Biochemist: The target is a Crinkler effector N-terminal domain-containing protein from Glomeraceae. Its site is mostly loops, and the binder is an antibody Fv, numbered sequentially along each chain.

Target: MSTVGMPIRLWCLVRGCSSAFKVVIGDGNDIDDLKEAISNKLPNDVKAIQLVLWRVNIDQSQIKATSIDDILNDEDKLEISGLTIGEAFPSIEGNNVRVIVEVPVFAEQPSASGK

Starting Fv: VH: QVQLQQSDAELVKPGASVKISCKASGYTFTVFDIHWVKQKPEQGLEWIGYINTNDGSTKYNEKFKGKATLTADKSSSTAYMQLNSLTSEDSAVYFCKMYPLDYWGQGTTLTVSS VL: DIVMTQSQKFMSTSLGNRVSVTCKASQNVNKNLAWFQQKPGQSPKTLIYSASIRASGVPDRFTGSGSGTDFTLTINNVQSEDLAEYFCQQHLRPPFTFGGGTKLEIK

This is the structural model for those sequences.
Amino acid sequence: MSTVGMPIRLWCLVRGCSSAFKVVIGDGNDIDDLKEAISNKLPNDVKAIQLVLWRVNIDQSQIKATSIDDILNDEDKLEISGLTIGEAFPSIEGNNVRVIVEVPVFAEQPSASGK
Amino acid sequence: QVQLQQSDAELVKPGASVKISCKASGYTFTVFDIHWVKQKPEQGLEWIGYINTNDGSTKYNEKFKGKATLTADKSSSTAYMQLNSLTSEDSAVYFCKMYPLDYWGQGTTLTVSS
Amino acid sequence: DIVMTQSQKFMSTSLGNRVSVTCKASQNVNKNLAWFQQKPGQSPKTLIYSASIRASGVPDRFTGSGSGTDFTLTINNVQSEDLAEYFCQQHLRPPFTFGGGTKLEIK
Repeated sequence: MSTVGMPIRLWCLVRGCSSAFKVVIGDGNDIDDLKEAISNKLPNDVKAIQLVLWRVNIDQSQIKATSIDDILNDEDKLEISGLTIGEAFPSIEGNNVRVIVEVPVFAEQPSASGK
Repeated sequence: QVQLQQSDAELVKPGASVKISCKASGYTFTVFDIHWVKQKPEQGLEWIGYINTNDGSTKYNEKFKGKATLTADKSSSTAYMQLNSLTSEDSAVYFCKMYPLDYWGQGTTLTVSS
Repeated sequence: DIVMTQSQKFMSTSLGNRVSVTCKASQNVNKNLAWFQQKPGQSPKTLIYSASIRASGVPDRFTGSGSGTDFTLTINNVQSEDLAEYFCQQHLRPPFTFGGGTKLEIK
């Protein structure tokens, strides 16, 4: 994936985890590009199209104290594929978590027969 | 291909300590917390705690504070659980798990025998 | 701590039957409830998370229902490979406690 526009560091958190991680992405890239960048950090059987992303703004020191489920709103889902990162995040402050990532849960063996 | 490979079974005497390893591969280690779970023979599961693999911070079930110490080494993508002052009540199978995904280690059997 | 109770320790059924495994939380956990299957000598395997969402690769004869404090795992058309122990776990907040388990026997 090519970086489009000014590169930024975008802090992400998998829903249910406490471990924030960083992706580097251009502010001219779009939400589909962001899903690809995130998927590169995940197990190979998690595809970018399967990810659900929400906009948030959480201080990293507050991750463990924050009830993530209480702060997620449907209005903050990043569903518009042509939306650019710069449009979705007009300002980035420090190292706050800006994206919550929901990943599908797998039953360990995606190649299990007949089920 | 994700794998959580745990260290081999241990047979130890009461009062000893043991360190169980959980080596992760197939993903970026620091993205997911590692949880630890105890299962005594023919009994249920007990949640021990988790470790934030990026910053090393931990959360413990109060029952296991002082018994278990969780650590992680980012350079080797390995999580560890140390169990101290072992007694027969610590004899169990111990699992590591990547949360929230359904990847478990194979389990490490600890037998504490006099 | 949120205590998770599975009131039936053992259940017995026949192939093709429908069986329901129950789990009760001592406090409201909303939908933060997972169900696991564990076969002898194996690691647990997630069947259901968030009370009703099947994990990928889990047959649709497994369904989860409930919210708050009362939860049910239903296995329709029980198959021989469903011989296992079933655990619930709340995933709302630490300590992430498990139910005591329900062993399913198939006649």

Structural biologist: All structures and outcomes here are predictions, so experiments could disagree. Initially, the heavy chain covers target V14 to F21 and K41 to D45, while the light chain meets target V105 to A107. Each step is compared with the baseline, the best design so far.

Biochemist: Where does heavy V31->I/N52->H land relative to the start?

Structural biologist: Far below it, with no reliable predicted complex. Heavy V31 rests on target F21 and K41, and heavy N52 hydrogen-bonds to target S18 and S19. Either larger replacement may crowd that surface.

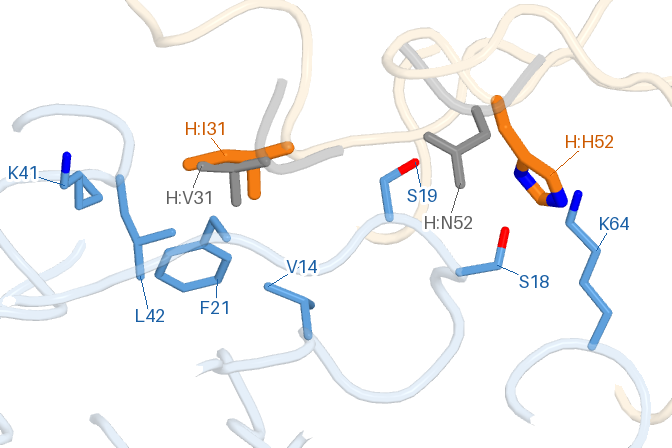
Heavy V31->I/N52->H near target S18, S19 and F21, with old side chains gray, new ones orange and target residues blue. These views use one predicted model apiece and draw its polar contacts as dashes; the text counts only contacts that most of the models share.

Biochemist: Does heavy P100->T/Y103->E weaken or strengthen the association?

Structural biologist: It greatly weakens predicted binding, leaving the placement uncertain. In CDR-H3, P100 touches target V14, and heavy Y103 bonds to target D45. Threonine may loosen the loop, and glutamate may repel that aspartate.

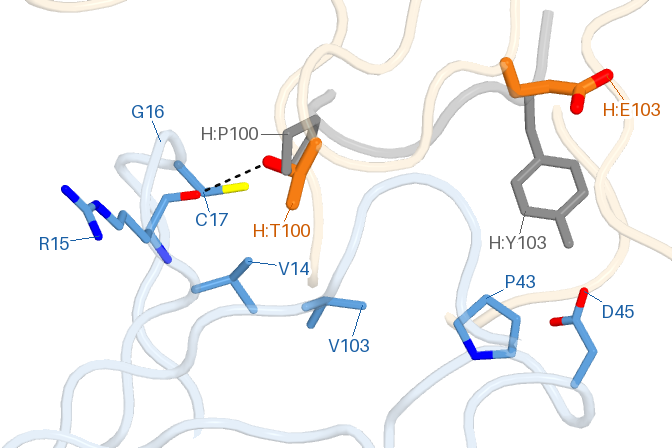
Heavy P100->T/Y103->E near target V14, P43 and D45.

Biochemist: Would heavy T28->N hurt the grip?

Structural biologist: No, predicted binding holds steady, and the baseline stays. Asparagine only grazes target K41, losing threonine's hydrogen bonds, while light Y49 gains one to the target V105 backbone, perhaps compensating.

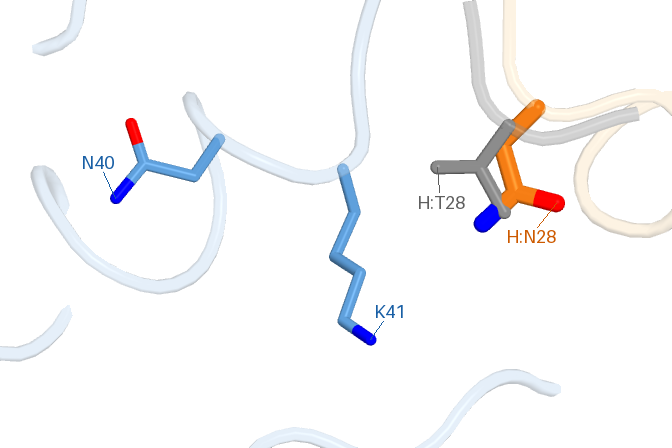
Heavy T28->N beside target N40 and K41.

Biochemist: Does heavy D55->N hold on as well as before?

Structural biologist: Yes, and better in the prediction, making it the baseline. Neither CDR-H2 residue keeps a target contact, so removing the charge may act indirectly. Elsewhere, heavy Y50 and light F96 now meet target A65, and light L92 pairs backbones with target S67.

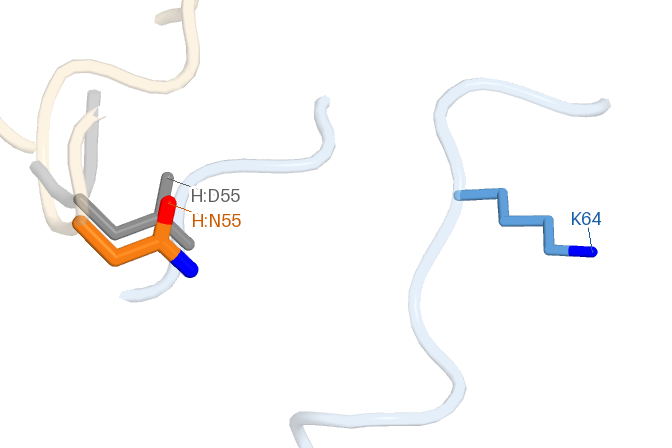
Heavy D55->N near target K64.

Biochemist: Where does heavy V31->T/P100->A land?

Structural biologist: Far below the baseline, without a dependable modelled complex. Valine and proline offer nonpolar surfaces to target F21 and V14, respectively. Added polarity or a more flexible loop could spoil that fit.

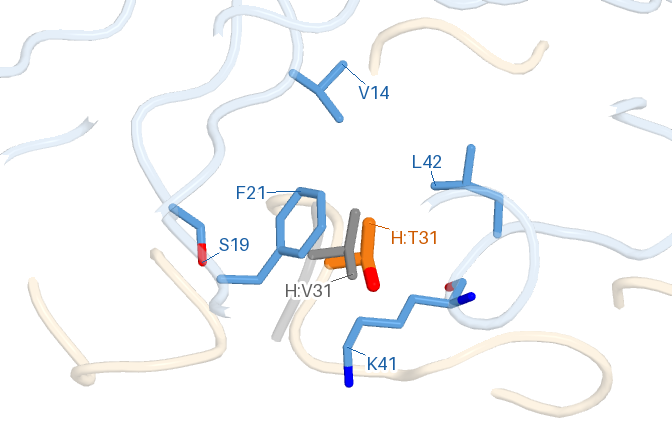
Heavy V31->T, overlaid on the earlier pose, near target F21 and K41.

Biochemist: Does heavy F32->Y/P100->S weaken or strengthen binding?

Structural biologist: It sharply weakens predicted binding, and no clear arrangement emerges. Both original residues touch target V14, with phenylalanine also reaching target L42 and P43. Hydroxyl groups may suit this hydrophobic patch poorly.

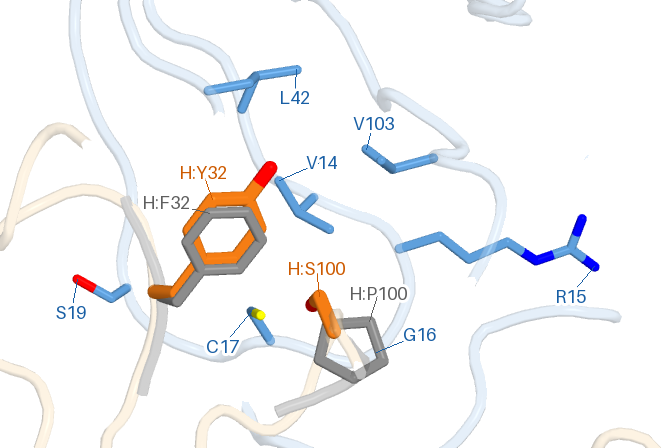
Heavy F32->Y/P100->S, overlaid on the earlier pose, near target V14 and L42.

Biochemist: Would heavy D33->Y/N54->D hurt the grip?

Structural biologist: Yes, severely in the prediction, which cannot place the Fv reliably. Heavy D33 hydrogen-bonds to target S18 and S19, and heavy N54's backbone bonds to the latter. Tyrosine may be too bulky, though the added charge at heavy 54 could also matter.

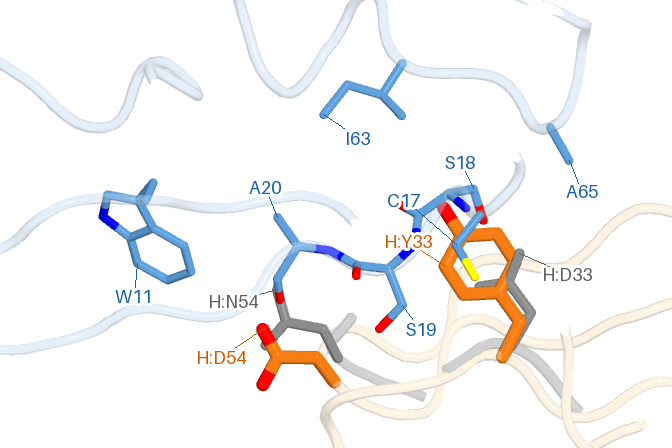
Heavy D33->Y/N54->D, overlaid on the earlier pose, near target C17, S18 and S19.

Biochemist: Does heavy L101->F/light F96->A hold on as well?

Structural biologist: No, its predicted hold is far poorer, with no trustworthy pose. Heavy L101 lies against target P43 and V103, and light F96 against target A65. One replacement may overfill its space while the other leaves a gap.

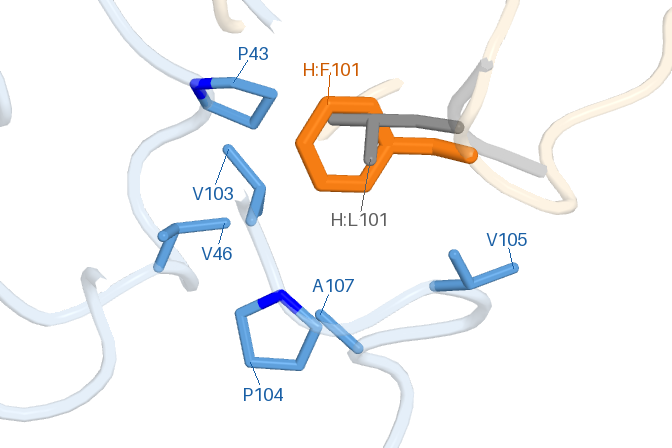
Heavy L101->F near target P43, V103 and V105.

Biochemist: Where does heavy D33->S/Y50->S land?

Structural biologist: Far lower, with the modelled placement unresolved. Serine may be too short to reproduce either aspartate's bonds to target S18 and S19 or tyrosine's packing against target S18 and A65.

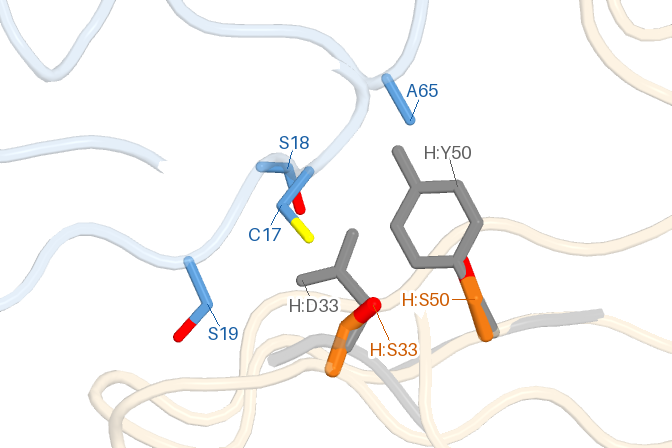
Heavy D33->S/Y50->S, overlaid on the earlier pose, near target S18, S19 and A65.

Biochemist: Does heavy T28->N/light L92->Y weaken or strengthen the association?

Structural biologist: It strengthens predicted binding, and both replacements carry forward. Light Y92 keeps the backbone bond to target S67 and adds packing there. Heavy N28 bonds to target K41's backbone, and light N30 gains a bond to target D69. The heavy replacement alone is neutral on an earlier baseline, which hints at the tyrosine without isolating it.

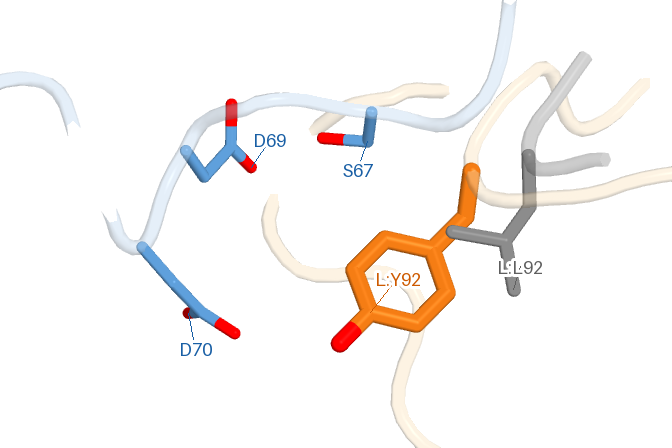
Light L92->Y near target S67 and D69.

Biochemist: Would light N32->D/F96->L hurt the grip?

Structural biologist: Yes, the predicted loss is large, with no convincing complex. Light N32 bonds to target S67 and D69, so aspartate would face a like charge. Leucine may also cover target A65 less well than the ring does.

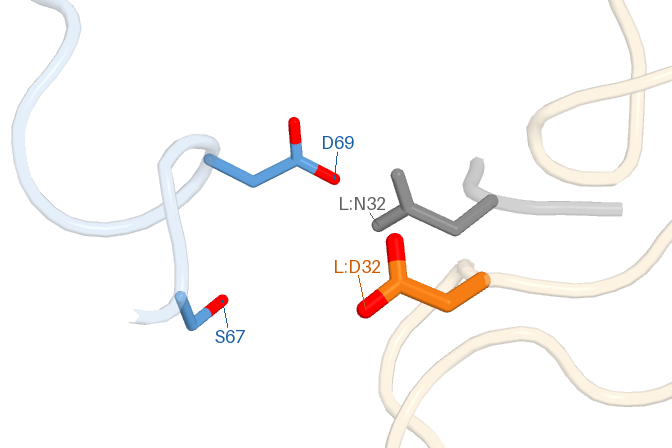
Light N32->D beside target S67 and D69.

Biochemist: Does heavy F32->V hold on as well as before?

Structural biologist: No, it is predicted to hold far less well. Valine touches target C17 instead of V14, L42 and P43, and hydrogen bonds to target K41 and A65 disappear elsewhere. The ring's reach seems necessary to span the patch.

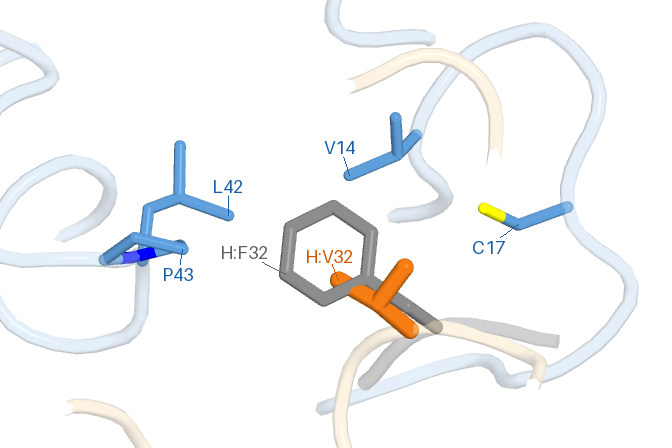
Heavy F32->V among target V14, C17, L42 and P43.

Biochemist: Where does heavy P100->V land?

Structural biologist: Far below the baseline, lacking a credible predicted pose. Valine is nonpolar too, so hydrophobicity beside target V14 appears insufficient. Proline's backbone constraint may shape CDR-H3.

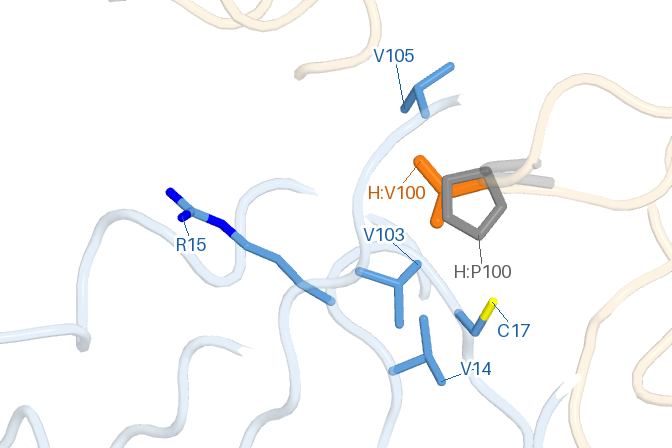
Heavy P100->V near target V14 and V103.

Biochemist: Does heavy S57->D/light S56->I weaken or strengthen binding?

Structural biologist: It strengthens predicted binding, and both join the baseline. Heavy 57 has no persistent contact either way. Light I56 retains serine's backbone bonds to target V105 and A107 and its packing against target F106. Those contacts don't explain the gain, though elsewhere heavy L101 reaches target V105 and heavy T30's backbone bonds to target S19.

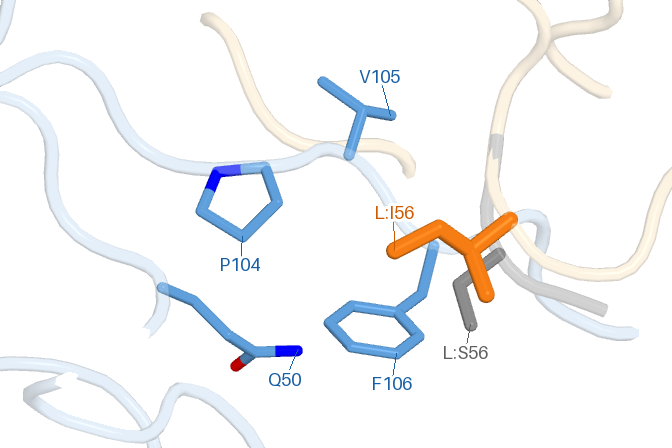
Light S56->I near target V105 and F106.

Biochemist: Would heavy D33->N hurt the grip?

Structural biologist: Yes, predicted binding falls steeply, with no assured placement. Aspartate bonds to the backbone of target S18 and S19 and to the former's hydroxyl. Asparagine is similar in size but neutral, trading an acceptor oxygen for a donor group, so this loop probably needs the carboxylate.

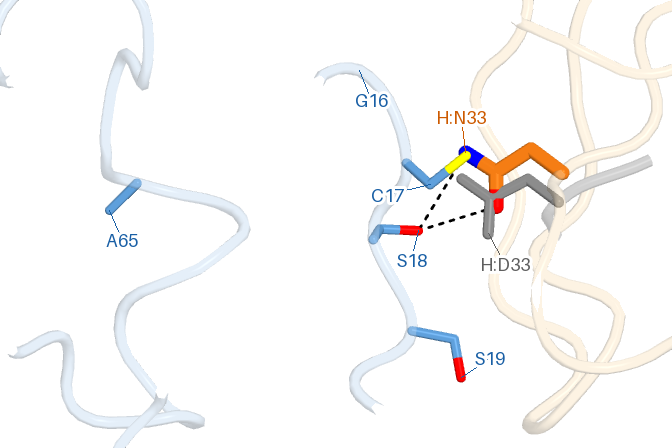
Heavy D33->N beside target C17, S18 and S19.

Biochemist: Does light Y49->F/I56->F hold on as well?

Structural biologist: No, the predicted hold is much weaker. Packing against target V105 and F106 survives, but light 56 loses its backbone bonds, and some contacts with target A65 and D69 go too. The bulkier residue may displace CDR-L2, though the missing hydroxyl could contribute.

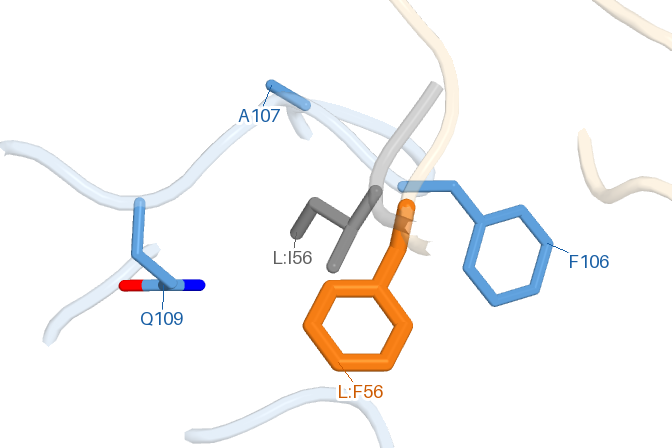
Light I56->F near target F106 and A107, with the old binder overlaid on the new pose.

Biochemist: Where does heavy Y103->I/light Y49->F land?

Structural biologist: Far below the baseline in predicted binding. Isoleucine cannot supply heavy Y103's hydrogen bonds to target D45 and E108, and makes no lasting contact. Light F49 still touches target V105, but its share of the loss is unknown.

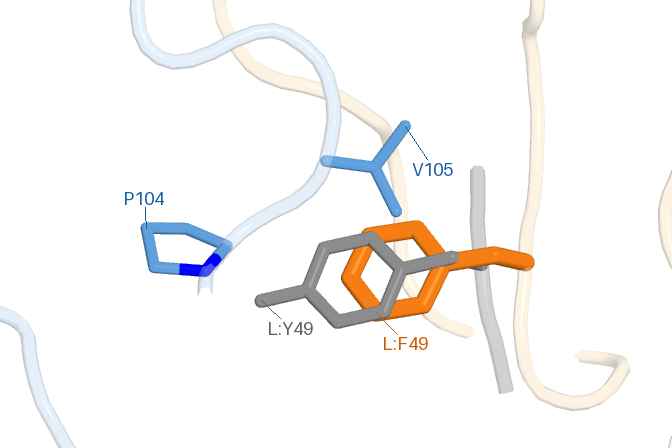
Light Y49->F beside target P104 and V105.

Biochemist: Which design is best overall?

Structural biologist: The one carrying heavy T28->N/D55->N/S57->D and light S56->I/L92->Y. It is predicted to bind far better than the start, with a confidently modelled interface.

Final Fv: VH: QVQLQQSDAELVKPGASVKISCKASGYNFTVFDIHWVKQKPEQGLEWIGYINTNNGDTKYNEKFKGKATLTADKSSSTAYMQLNSLTSEDSAVYFCKMYPLDYWGQGTTLTVSS VL: DIVMTQSQKFMSTSLGNRVSVTCKASQNVNKNLAWFQQKPGQSPKTLIYSASIRAIGVPDRFTGSGSGTDFTLTINNVQSEDLAEYFCQQHYRPPFTFGGGTKLEIK

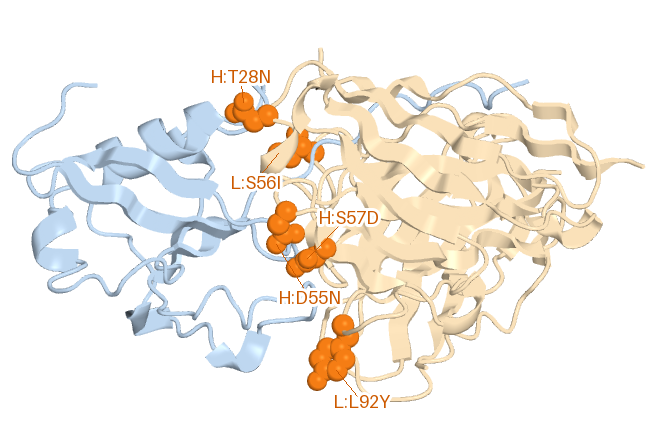
The final complex, with the target pale blue, the binder pale orange and side chains that differ from the start as orange spheres.

Biochemist: What does this target want from a binder?

Structural biologist: Most clearly, the predictions favor aspartate at heavy 33 for target S18 and S19, phenylalanine at heavy 32 across target V14, L42 and P43, and proline at heavy 100. They argue against neutralizing that carboxylate, shrinking that ring or replacing that proline.

They also favor neutral asparagine at heavy 55. Paired replacements suggest, less firmly, aromatics at heavy 50 and light 92 and 96 around target A65 and S67, a hydrogen-bonding tyrosine at heavy 103, and a residue at light 56 that preserves backbone pairing with target V105 and A107. They tentatively disfavor extra bulk at heavy 52 and 101, and acidic side chains facing target D45 or D69.